Designing a minibinder against a bacterial DUF433 protein

The target is a bacterial DUF433 domain-containing protein, possibly represented here by a single domain. Its binding site runs mainly along a helix near the C-terminus and onto the tail beyond it.

Target sequence: MEEMKTNRDDYGPAVATQYAYIAQADGVRGGHAIIAGTRIGVHDVIGLLQNGETVDSVVTQSFPNLTRAQVYECLAYYEDHRGEIDVLVARQMSRETV

Starting binder, 93 residues: DKNDKKAIKKGLKQLEPIAKKLKKKIKKKAKKAKSSSSSAERESAEADLSTLRTLFKMIKLFKSALKSDDANMDDLQEMLPEIKRIARKLERN

Modelled complex:
């Protein structure tokens, strides 16, 4: 009988590890890109920054459980996923307007 | 996917003249309200300006997303009704 050697050394296709803090999970924010271990979407962070918040205000006031590294990675993610995030920011703005 | 984007772009093209007309209307209202002694008139104009800014930012972001290859189509398809809703809110005024 053959012993299963190792799937634990393989973190799967490395695509998800390109961003240390960014993940997608079914059932969390509709599967949108989030900060891993939270329900905070990348578009939540980008939207705040576009509305004039700073990295400091995001991590001290709006999302005090985030680190600056996590916020900077949201910005890096955004640079390569502008269409994905732009439509989500727009939808969030729509939900905030009654 | 390509045909879905074409339909969405057509719908947006129909909305842009309406948005431009609303922009002119609201800016005129706000200019008049700026010298008004009525706080209600100034508050109404500020609310309309805020909604107008939202409308045009939504359109800008939507256009950016339509130009890219990485936007989720379901998310894109939901935007036209929402832009229409915001525009109609301004028209009610």

The binder's second and third helices, with the loop between them, lie against the target from His81 to Val98. Every structure and outcome here is a computed prediction, not an experimental finding. Each step makes one mutation in the parent sequence, meaning the best binder so far.

Step 1. Problem: What happens when p.Glu78Leu replaces an acidic side chain in the binder's third helix with a hydrophobic one? Solution: The mutation is predicted to be severely damaging. Glu78 rests against target Arg91 and forms a salt bridge with it, whereas the variant has no reliably modelled placement. Leucine cannot complement arginine's charge, which plausibly explains the loss.

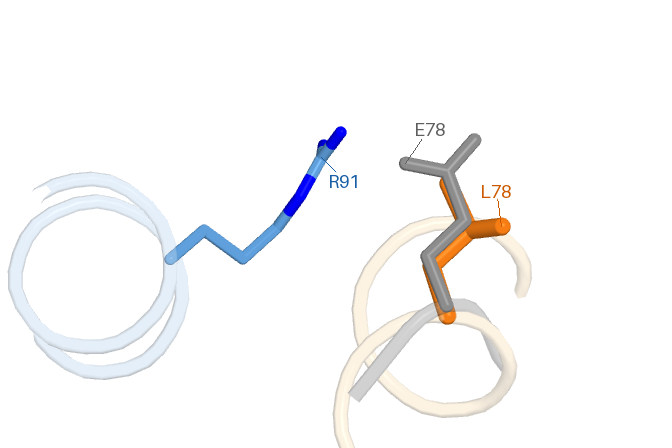
The p.Glu78Leu site beside target Arg91, with the old side chain in gray, the new one in orange and the target in blue. The close-ups each come from a single predicted structure, whose polar contacts are dashed; some don't hold up in repeat predictions, and the text doesn't count them.

Step 2. Problem: How does p.Thr51Asn, a polar exchange in the second helix, fare? Solution: It ranks lower. Threonine only grazes target Thr97, and asparagine grazes Thr97 and Val98. Elsewhere, binder Met58 and Ile86 gain packing, but binder Arg85 loses hydrogen bonds to target Ser94 and the Thr97 backbone, so the cost may be indirect.

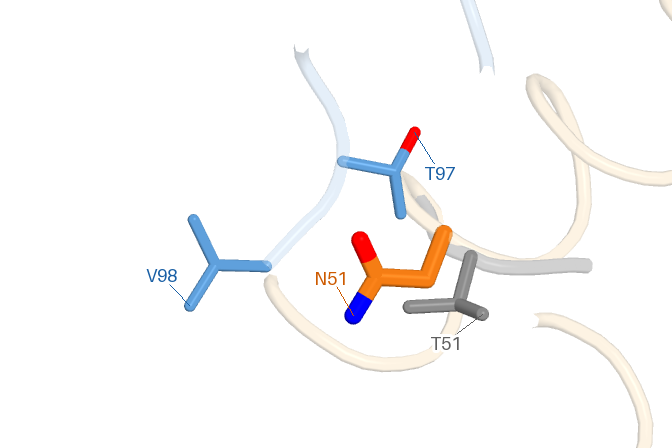
The p.Thr51Asn site with target Thr97 and Val98.

Step 3. Problem: What does p.Ala71Glu do in the binder's connecting loop? Solution: The variant ranks far lower. Ala71 sits against target Gly83, and with glutamate no dependable complex emerges. Glycine allows a very close approach, so a longer side chain may not fit, and nearby target Glu84 could repel the added charge.

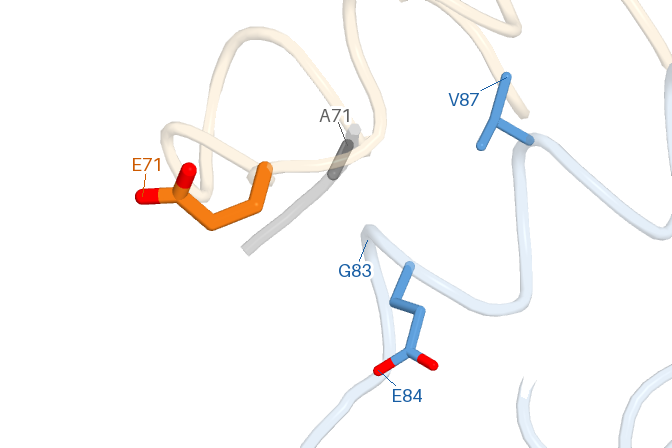
The p.Ala71Glu variant overlaid on the parent's pose, with target Gly83, Glu84 and Val87.

Step 4. Problem: What follows from shortening a third-helix side chain through p.Arg85Asn? Solution: This is predicted to be damaging. Arg85 hydrogen-bonds to target Ser94 and Thr97, including both backbones, while asparagine keeps no lasting contact, probably for lack of reach. Binder Glu82 trades its hydrogen bond to target Ser94 for a salt bridge with Arg91, which apparently does not compensate.

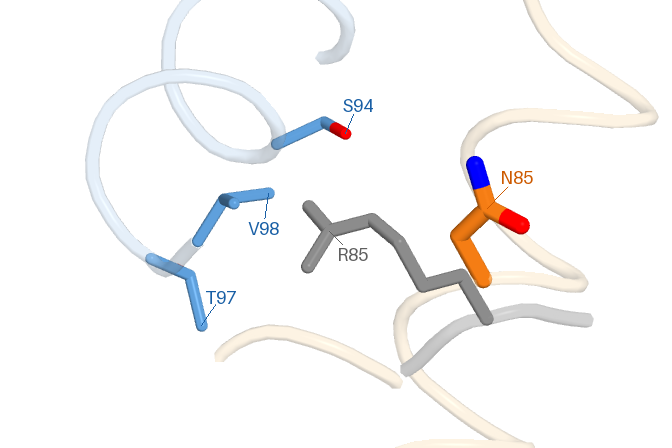
The p.Arg85Asn site with target Ser94, Thr97 and Val98.

Step 5. Problem: How does the loop respond to a longer, charged residue, p.Ser68Arg? Solution: The mutation is predicted to be advantageous and joins the parent sequence. Serine merely brushes target Gly83, whereas arginine lies against both Arg82 and Gly83. Since it meets another arginine, added contact surface is a likelier explanation than charge.

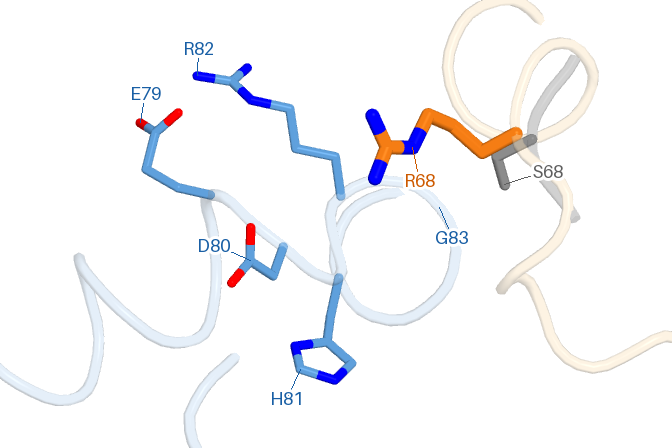
The p.Ser68Arg site with target residues Glu79 through Gly83.

Step 6. Problem: With Arg68 in the binder, what is the effect of p.Glu78Leu? Solution: It again ranks far lower. In this parent, Glu78 touches target Arg91 without a salt bridge, yet leucine still leaves the binder's placement uncertain. An acidic group near that arginine seems valuable even without a close ion pair.

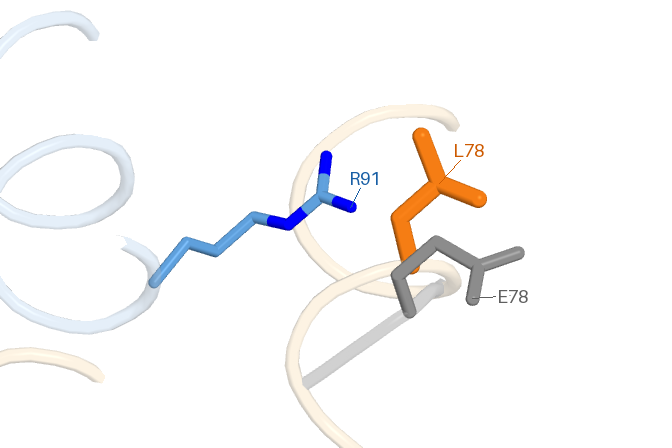
The p.Glu78Leu variant overlaid on the parent's pose, with target Arg91.

Step 7. Problem: And how does p.Thr51Asn behave in the updated parent sequence? Solution: It is once more predicted to be damaging. Either residue only skims target Thr97. Binder Glu78 regains its salt bridge, but binder Lys89 loses packing against Thr97, and binder Arg85 loses a hydrogen bond to target Ser94. The effect again appears indirect.

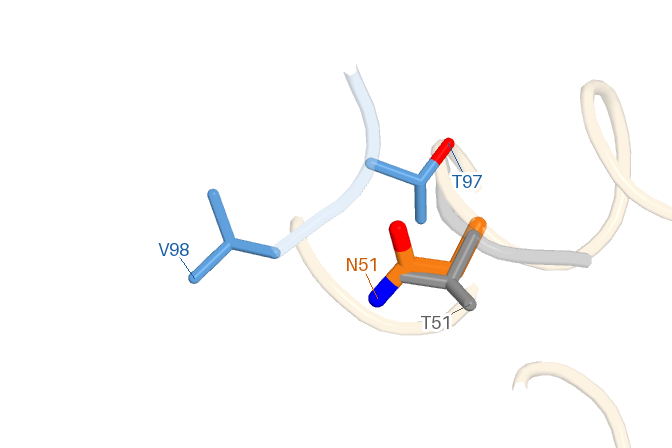
The p.Thr51Asn site beside target Thr97 and Val98.

Step 8. Problem: What comes of adding positive charge to the first helix with p.Asn3Lys? Solution: The mutation is predicted to be tolerated, ranking about level, and is not carried forward. Neither residue holds a contact with the target, which probably explains the indifference.

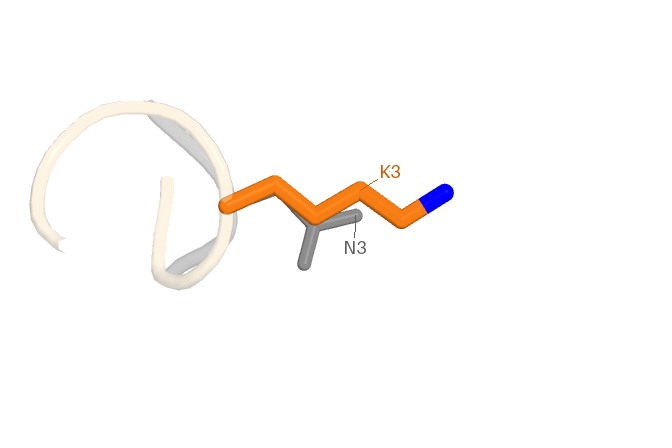
The p.Asn3Lys site, with no target residue near enough to draw.

Step 9. Problem: How does an aromatic ring in the loop, p.Asp70Tyr, affect the design? Solution: The prediction is that it is highly damaging. Asp70 nestles against target His81 and Gly83 and hydrogen-bonds to the backbone of Arg82 and Gly83. The variant has no convincing docked arrangement. Aspartate suits the exposed backbone amides at a helix's start, a role that bulky tyrosine probably cannot fill.

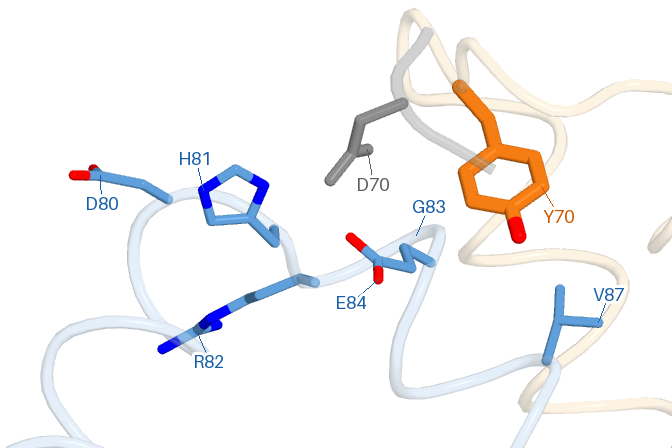
The p.Asp70Tyr site with target Asp80 through Glu84, and Val87.

Step 10. Problem: What if p.Glu82Asp shortens an acidic side chain in the third helix? Solution: The ranking is essentially unchanged, and the parent sequence keeps glutamate. Both residues lie against target Ser94, and aspartate adds a salt bridge with target Arg91. An extra ion pair need not improve a design, perhaps because both charges must shed some water to form it.

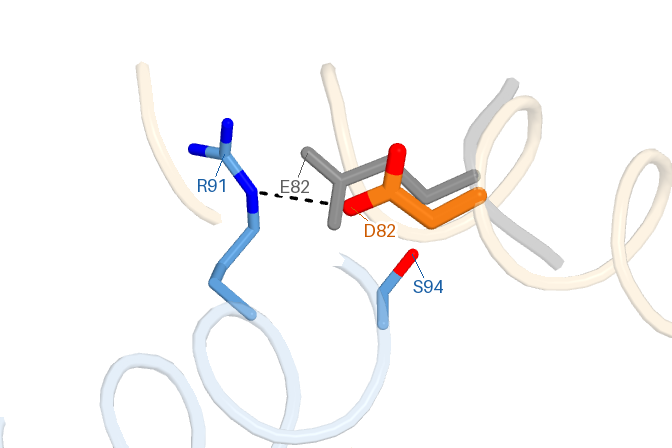
The p.Glu82Asp site with target Arg91 and Ser94.

Step 11. Problem: What does extra hydrophobic bulk from p.Ala65Val do in the second helix? Solution: The design ranks far lower. Alanine's methyl group sits against target Gly83, and with valine the binder cannot be placed with confidence. The branched side chain may hold the two helices apart.

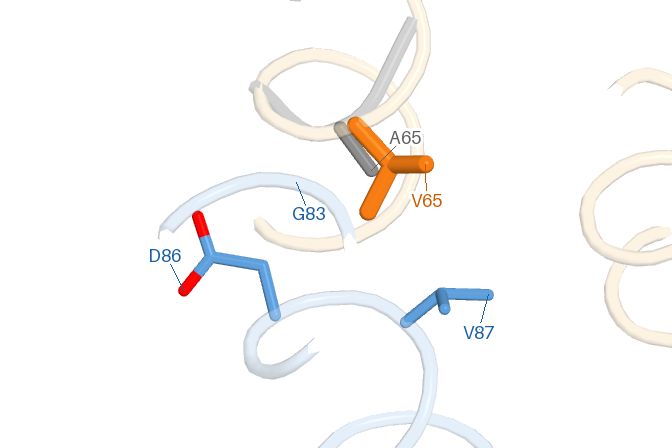
The p.Ala65Val variant overlaid on the parent's pose, with target Gly83, Asp86 and Val87.

Step 12. Problem: How does removing a second-helix charge through p.Lys57Leu turn out? Solution: It is predicted to be damaging. Lysine and leucine both lean on target Met93, so the contacts do not explain the difference. Lysine may simply be better suited to the polar neighborhood of target Gln50 and Asn51.

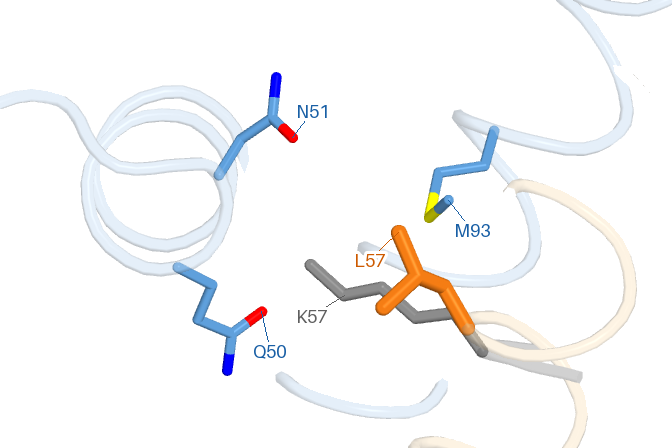
The p.Lys57Leu site with target Gln50, Asn51 and Met93.

Step 13. Problem: What happens when p.Arg68Phe exchanges a loop charge for a ring? Solution: The swap is predicted to be tolerated, with no real gain, so arginine stays. Phenylalanine covers the same target residues, Arg82 and Gly83. This supports the inference that size matters more than charge here.

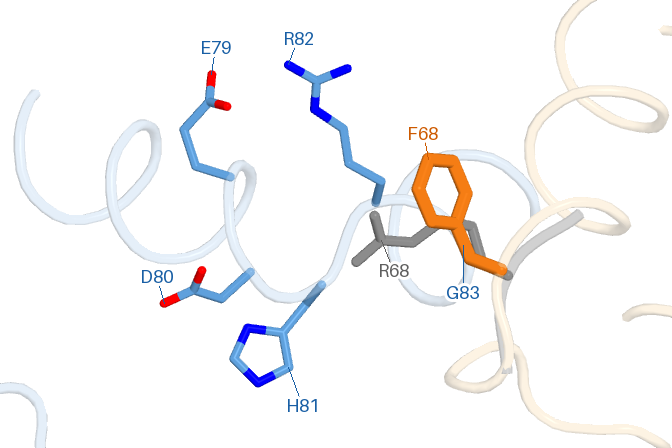
The p.Arg68Phe site with target residues Glu79 through Gly83.

Step 14. Problem: How does a small polar residue, p.Ala65Ser, fare in the second helix? Solution: It is predicted to be severely damaging. Alanine's contact with target Gly83 gives way to an uncertain complex, as with valine. Bulk alone hardly explains both results: the spot seems tight and also ill suited to burying a hydroxyl. Both replacements also favor helices less than alanine does.

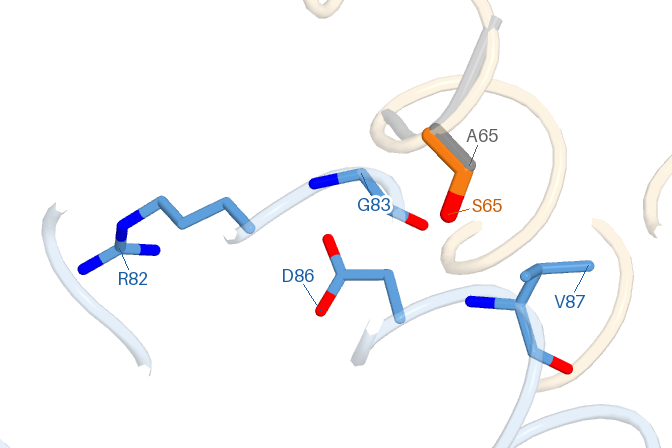
The p.Ala65Ser variant overlaid on the parent's pose, with target Arg82, Gly83, Asp86 and Val87.

Step 15. Problem: What is the result of p.Ile86Pro in the third helix? Solution: The variant ranks lower. Isoleucine rests on target Thr97, which proline scarcely reaches. Binder Arg85 also loses a hydrogen bond to target Ser94, and binder Lys89 its packing against Thr97. Proline lacks a backbone amide hydrogen and may distort this end of the helix.

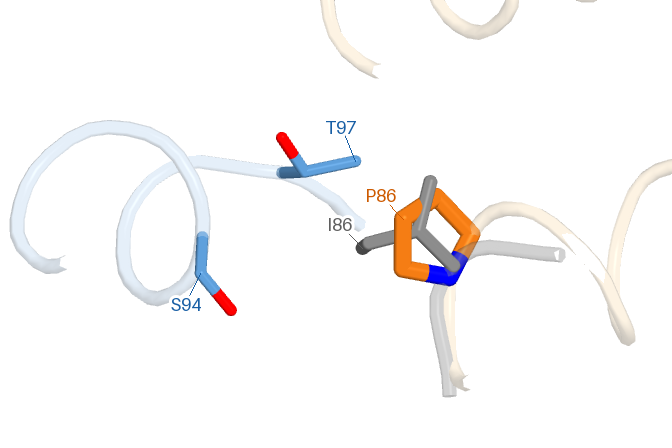
The p.Ile86Pro site with target Ser94 and Thr97.

Step 16. Problem: What does p.Met58Ile, a hydrophobic exchange in the second helix, bring? Solution: It ranks higher and enters the parent sequence. Methionine contacts target Ser94, while isoleucine meets both Met93 and Ser94. Binder Ala65 and Leu76 gain packing against target Asp86 and Val87 respectively, and binder Glu78 recovers its salt bridge, although binder Thr54, Met79 and Arg85 each lose a contact. The stiffer, branched side chain may seat the helices more favorably.

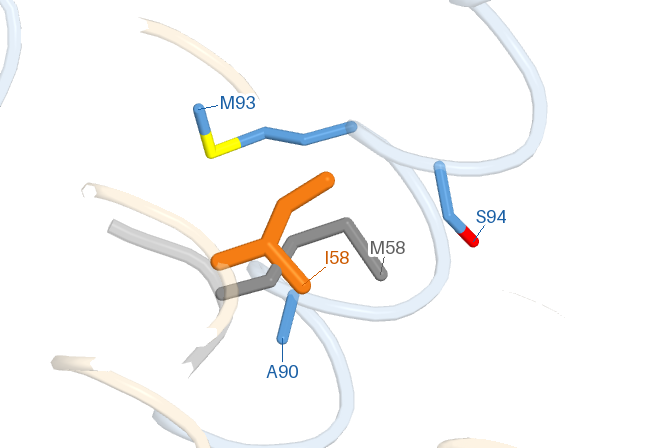
The p.Met58Ile site with target Ala90, Met93 and Ser94.

The best design is p.Met58Ile + p.Ser68Arg, which ranks far higher than the start and has a confidently predicted interface.

Final sequence: DKNDKKAIKKGLKQLEPIAKKLKKKIKKKAKKAKSSSSSAERESAEADLSTLRTLFKIIKLFKSALKRDDANMDDLQEMLPEIKRIARKLERN

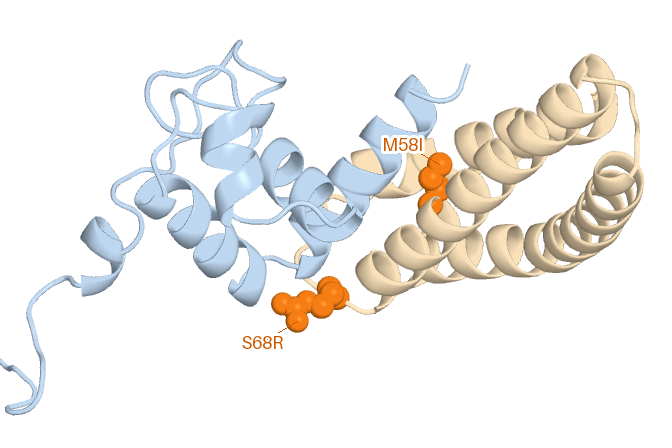
The final complex, with the target in pale blue, the binder in pale orange, and the side chains from p.Met58Ile + p.Ser68Arg as orange spheres.

The predictions favor a binder that fits closely around target Gly83, with alanine at binder positions 65 and 71, aspartate at 70 to hydrogen-bond to the target backbone, and a large residue such as arginine or phenylalanine at 68. Farther along, they favor binder Glu78 facing target Arg91, and binder Lys57 and Ile58 against target Met93. Either acidic residue serves at binder position 82. Toward the tail, the binder's long Arg85 and hydrophobic Ile86 engage target Ser94 and Thr97.

Binder Leu61, Leu76 and Met79 add hydrophobic packing in the model, and Ser64, Asp75 and Lys89 add polar contacts, although no mutation tests them.

The predictions weigh most heavily against replacing the binder's close-fitting alanines with bulkier or polar residues, or trading Asp70 or Glu78 for hydrophobic bulk. They also disfavor asparagine at binder positions 51 and 85, leucine at 57 and proline at 86.